The target is an archaeal Roadblock/LAMTOR2 domain-containing protein.

Target sequence: MVTTKEMLDKILSDLESAGGVELSAIVSRHGLLMVSTESGILSSEAFAALTATLYMSAESTTTRLSDEVPKSIIVETGTKHVVTVEAGPKALLVVLADNAGSLGLILNDMKSASEKIAKIL

Starting binder: PDMFDMYQMLTEEQQDEFNDLMDDRLRGLAPVPAANADGSPESREAIARFTEGVIRDGRDFLEELVRENQ

Folding the sequences together gives this model.
Amino acid sequence: MVTTKEMLDKILSDLESAGGVELSAIVSRHGLLMVSTESGILSSEAFAALTATLYMSAESTTTRLSDEVPKSIIVETGTKHVVTVEAGPKALLVVLADNAGSLGLILNDMKSASEKIAKIL
Amino acid sequence: PDMFDMYQMLTEEQQDEFNDLMDDRLRGLAPVPAANADGSPESREAIARFTEGVIRDGRDFLEELVRENQ
Repeated sequence: MVTTKEMLDKILSDLESAGGVELSAIVSRHGLLMVSTESGILSSEAFAALTATLYMSAESTTTRLSDEVPKSIIVETGTKHVVTVEAGPKALLVVLADNAGSLGLILNDMKSASEKIAKIL
Repeated sequence: PDMFDMYQMLTEEQQDEFNDLMDDRLRGLAPVPAANADGSPESREAIARFTEGVIRDGRDFLEELVRENQ
């Protein structure tokens, strides 16, 4: 029998195999780490909490501006993109990607992954 | 078991209680960096320490809720 955790792990593994994705994680909207492909477990829990806080702030902003919730959040640093998208009503999908890759392809891959996550959760 | 393992052991009502706790604690996280929001090592340490506290509180509550099911 395949567990929920195993199904989510496979979705992240497939996402990273498509290329351009350095790290990925599935987190709850409430800051709970569900699964991560990162080996640094301690930073993954902190990352989940910070991601949820970021999403809460973005949601407050878009609600105030246009009565909408975010579909995605894109944070660009000097070398990386940190992309967060909705993955159903309970979860967020987060990706760390190098700026050299195609953001459009990464977003498409993330959309496909998020739809799979939503069907499981 | 990790936190997600424990979360999956909970009833829907218990999951709602945990989610409410986390929302409350994370709401407190957002304003903490404002006093030290200059990117300094001290500011980064303060955020890390507060975040660790939120995670510890969440894990402790999950363990409590799981015990209530036994």

All structures and binding effects here are a model's predictions, presumably reasonable but not measured.

Statement: D23→L + L26→K would impair target recognition relative to the parent, the best binder so far. True?

Prediction: True, severely. In the parent, binder D23 hydrogen-bonds to target H30, and binder L26 rests on target A49 and M56. The mutant cannot be placed reliably. Leucine cannot form that hydrogen bond, and lysine brings charge to a nonpolar patch, so either could be responsible.

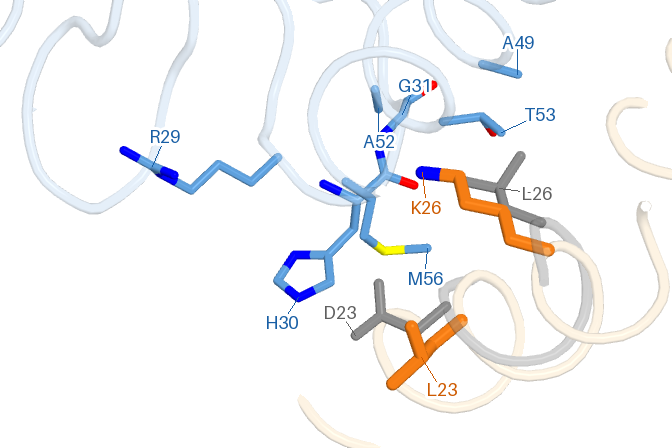
D23→L + L26→K near target H30, A49 and M56, with old side chains gray, new ones orange and target residues blue. Only one of the repeated predictions is pictured each time, with dashes for its possible hydrogen bonds; the text counts only contacts that most of the models share.

Is M3→R + F4→M a neutral change for binding?

Prediction: No, it is highly detrimental. Binder R3 keeps methionine's contact with target L32 and adds a salt bridge to target E45. However, binder M4 reaches target M34 without phenylalanine's contact with target L8, and binder D5 loses its salt bridge to target K5. These losses may outweigh the new charge pair.

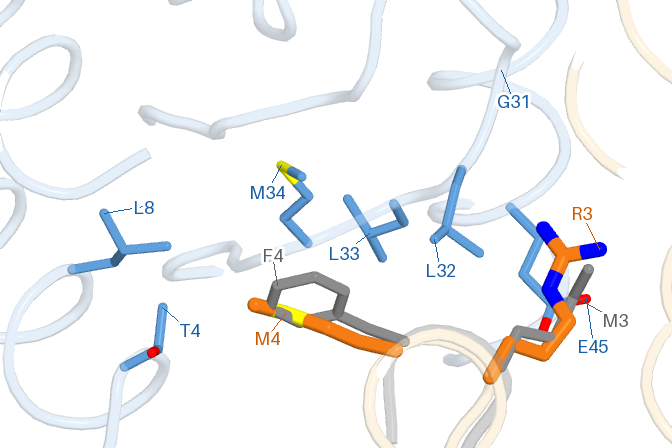
M3→R + F4→M near target L8, L32, M34 and E45.

Does N19→F + I55→L improve or worsen binding?

Prediction: It worsens it greatly. The parent sets N19 against target H30, and I55 against target E45 and A46. The mutant's position is uncertain, so a bulky ring or a differently branched side chain fitting poorly is only a guess.

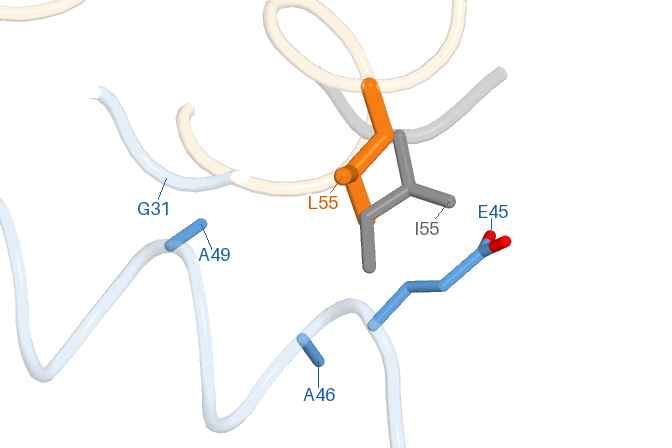
I55→L near target E45 and A46.

With Q8→N + M22→V, would the binder hold the target more firmly?

Prediction: No, far less firmly. Binder Q8 only grazes target T4, whereas binder M22 lies against target H30. No dependable arrangement emerges for the mutant. Valine may be too short to replace methionine, and both new residues are less favorable in helices.

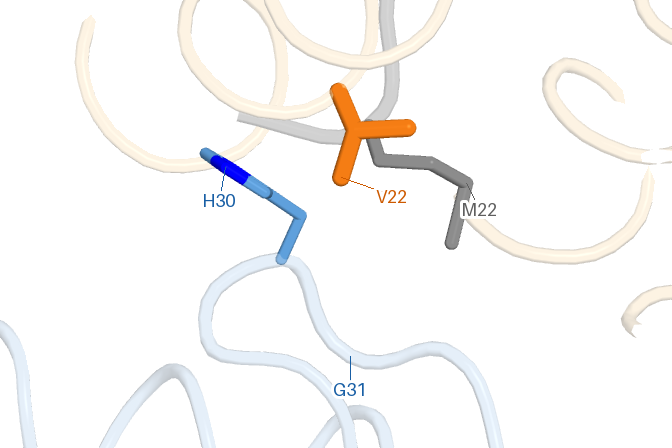
M22→V near target H30 and G31.

Label M3→N + N36→K as gain, loss or neutral for binding.

Prediction: Loss. Binder M3 sits against target L32, but asparagine merely brushes target L32 and E45. Neither residue at binder position 36 makes lasting contact. Binder L26 trades target A49 for H30, and despite new contacts elsewhere, the rearranged fit appears poorer.

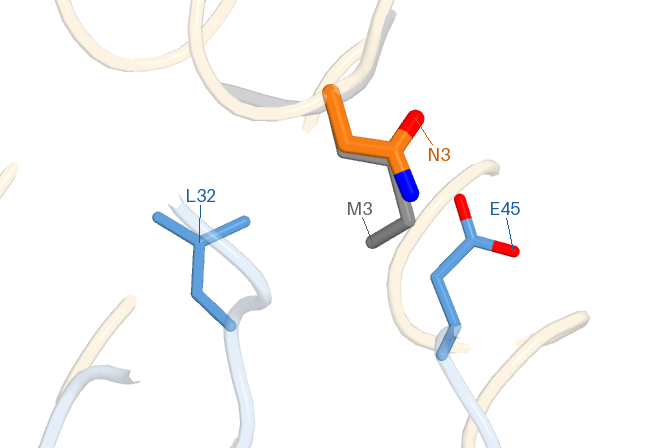
M3→N near target L32 and E45.

Suppose F4→L + I55→R were present. Would this be a poorer binder?

Prediction: Yes, much poorer. The parent's F4 covers target L8 and M34, and its I55 meets target E45 and A46. The model cannot settle on a complex. Leucine may cover too little nonpolar surface, or arginine may suit the small target A46 badly.

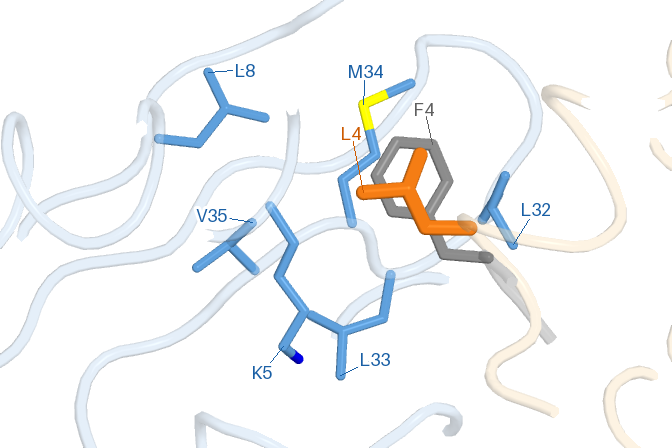
F4→L near target L8 and M34.

Statement: M3→I + L26→D would impair recognition of the target. True?

Prediction: True, and badly. The parent's M3 contacts target L32, and its L26 contacts target A49 and M56, but the mutant has no trustworthy placement. Burying aspartate against nonpolar residues is a plausible cost, although isoleucine could contribute.

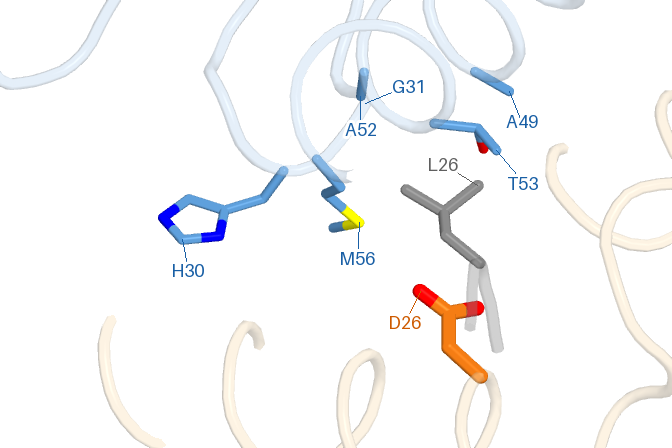
L26→D, overlaid on the parent's pose, near target A49 and M56.

Is N19→L + M22→Q neutral as far as binding goes?

Prediction: No, it is detrimental. Both binder positions still touch target H30, and Q22 adds a hydrogen bond to its backbone. Yet binder F4 leaves target L8, and binder D23 no longer nestles against target H30. The added bond and new contacts with target T53 apparently fail to compensate.

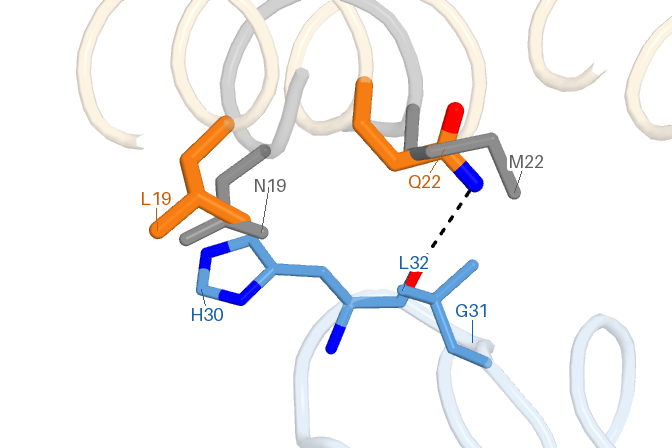
N19→L + M22→Q near target H30, G31 and L32.

Can you tell whether D5→E + I47→L improves or worsens binding?

Prediction: Neither; it looks neutral. At binder position 5, the salt bridge to target K5 fades to a glancing contact, while position 47 goes from grazing target L50 to resting on it. These effects may cancel, and the parent stays.

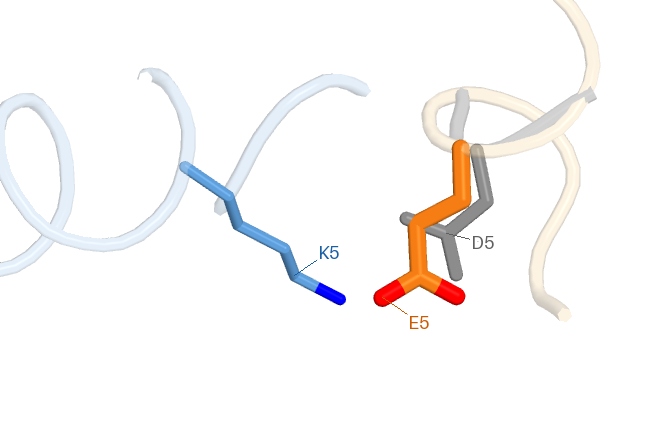
D5→E near target K5.

Had M3→N + I55→V been made, would the binder hold on more firmly?

Prediction: Yes, more firmly, and this mutant becomes the parent. Binder position 3 gives up target L32 and hydrogen-bonds to target E45, as an amide readily can. The smaller V55 keeps isoleucine's contacts with target E45 and A46, and binder L26 adds target H30. Since M3→N lost when paired with N36→K, its value may depend on its partner.

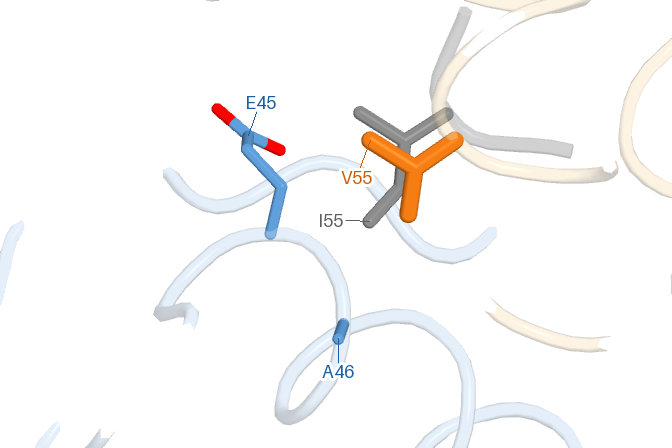
I55→V near target E45 and A46.

Is N3→D + N19→S a gain, a loss or neutral for binding?

Prediction: A large loss. Binder D3 touches target L32, but replaces the hydrogen bond to target E45 with a nearby like charge, which probably repels. Binder S19 scarcely reaches target H30, which asparagine lay against. Binder L26 and V55 also lose target A49 and A46, respectively, though new hydrogen bonds form elsewhere.

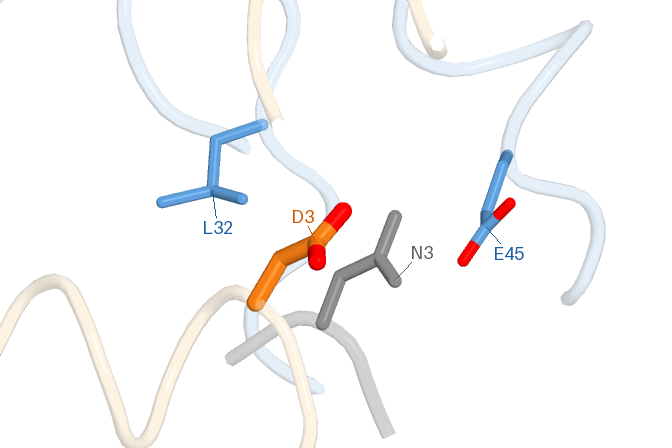
N3→D near target L32 and E45.

Suppose the binder carried E12→P + P33→I. Would it bind more poorly?

Prediction: No, better, and both mutations carry forward. Neither position touches the target consistently before or after, so contacts do not explain the gain. Proline often suits the start of a helix and disrupts later turns, so the binder's own fold may benefit.

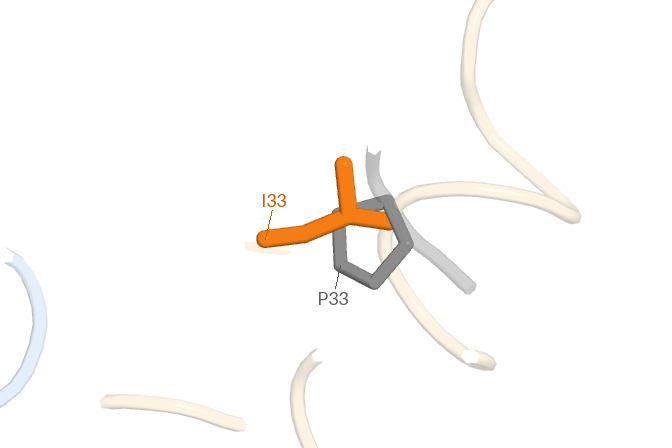
P33→I, with no target residue close enough to draw.

Statement: A35→G + N36→K would impair recognition of the target. True?

Prediction: Not true; recognition stays about steady, and the parent is retained. Both binder positions lack lasting target contact in either form. Binder L29 slips off target T53, with little apparent cost.

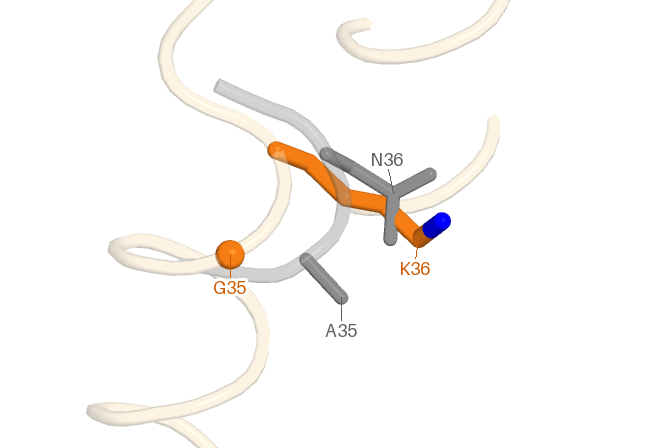
A35→G + N36→K, with no target residue close enough to draw.

Is D2→N + D23→A a neutral change for binding?

Prediction: No, it is detrimental. Binder D2 forms a salt bridge with target K5, which uncharged asparagine only skims. Binder A23 cannot make aspartate's hydrogen bond to target H30 and hardly reaches it. Either missing polar interaction could explain the decline.

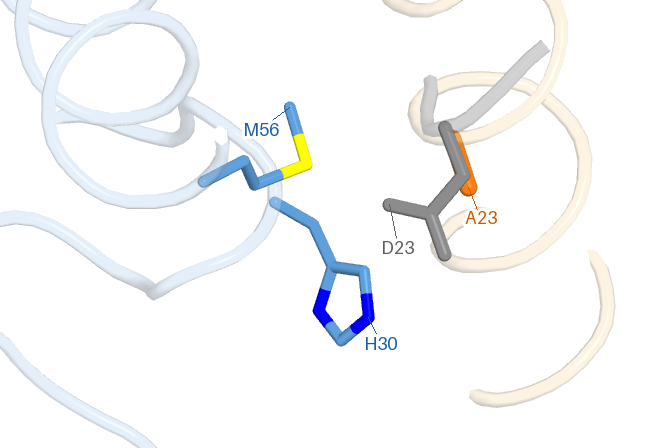
D23→A near target H30 and M56.

Does D5→E + P31→A improve or worsen binding?

Prediction: It improves it, making this the new parent. Here binder E5 preserves the salt bridge to target K5. Position 31 makes no steady contact either way, but nearby binder R27 gains target M56 and binder L29 gains target A49. Removing proline may let their helix settle closer, although neither mutation is tested alone.

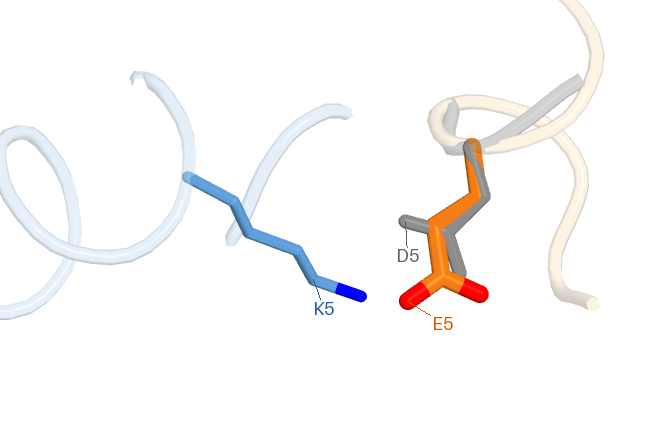
D5→E near target K5.

With D2→E + D23→I, would the binder grip the target more firmly?

Prediction: No, much less firmly. Binder E2 keeps the charge but loses the salt bridge to target K5, as does binder E5. Binder I23 touches target H30 without aspartate's hydrogen bond. Binder F18 and R27 also part from target L32 and M56, respectively. Side-chain length and hydrogen bonding may both matter.

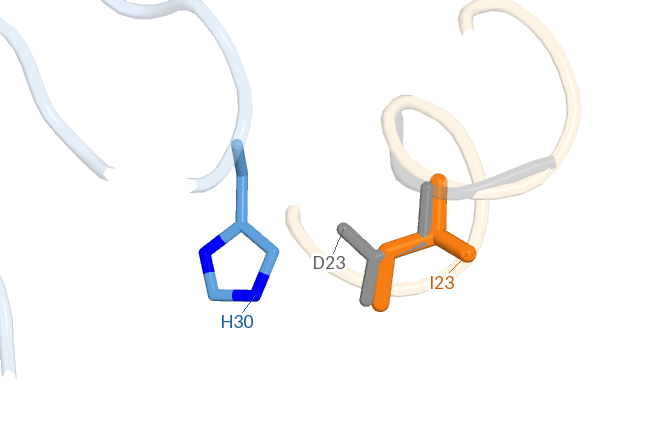
D23→I near target H30.

Label E5→V + V55→R as gain, loss or neutral for binding.

Prediction: Loss. Valine at binder position 5 cannot keep the salt bridge to target K5. Binder R55 touches target E45 without forming a salt bridge, and gives up valine's contact with target A46. The new charge thus seems to offer little in return.

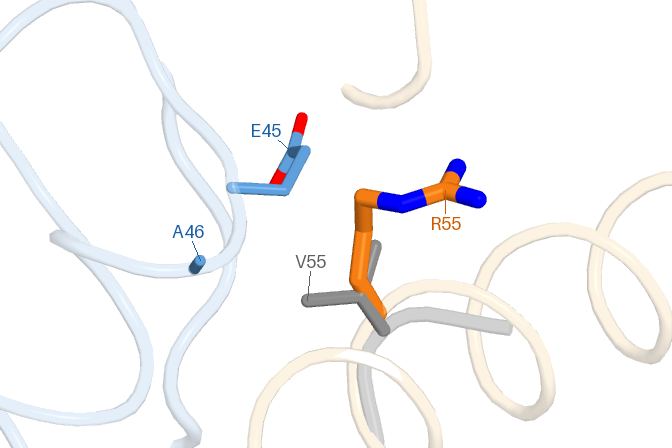
V55→R near target E45 and A46.

Suppose N3→Y + L26→Q were present. Would this be a poorer binder?

Prediction: Yes, far poorer. Binder Y3 loses the hydrogen bond to target E45 and only brushes it and target L32. Binder Q26 keeps target H30 and M56, exchanges A49 for A52, and hydrogen-bonds to the backbone of target R29. Binder E5 also loses its salt bridge. The new bond seemingly cannot offset these disruptions.

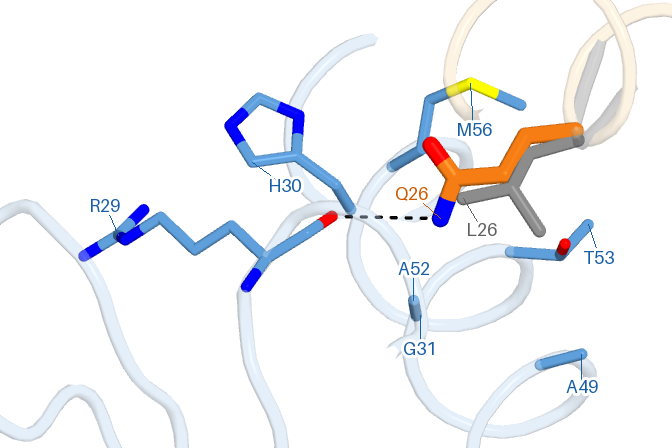
N3→Y is accompanied by L26→Q, shown near target R29, H30, A49, A52 and M56.

The best design carries M3→N + D5→E + E12→P + P31→A + P33→I + I55→V. It is predicted to bind far better than the starting binder, with a confidently modelled interface.

Final binder: PDNFEMYQMLTPEQQDEFNDLMDDRLRGLAAVIAANADGSPESREAIARFTEGVVRDGRDFLEELVRENQ

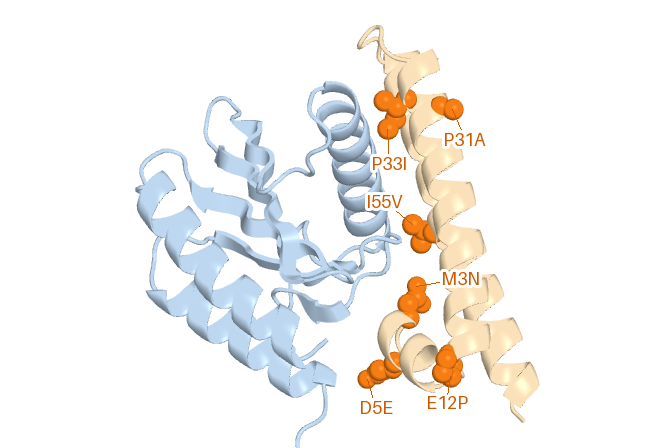
The final complex, with the target pale blue, the binder pale orange and side chains that differ from the start as orange spheres.

Because mutations came in pairs, the preference at each position is an inference. The predictions favor acidic binder residues facing target K5: aspartate at position 2, and aspartate or glutamate at 5. They favor aromatic binder F4 over target L8 and M34, with binder Y7 and F18 on target L32. Around target H30, they favor binder N19, M22 and the hydrogen-bonding D23.

Along the target's helix, the predictions favor nonpolar binder L26 against A49 and M56, supported by binder R27 and L29, with binder T51 on A46. At target E45, they favor the neutral amide of binder N3 together with compact V55. Away from the interface, they favor P12, A31 and I33, possibly for the binder's fold.

The changes to avoid, on these predictions, are charged or polar residues at binder position 26, nonpolar replacements for D23, loss of the ring at 4, an acid at 3 and arginine at 55. A new hydrogen bond or salt bridge is not expected to pay off when it displaces established contacts.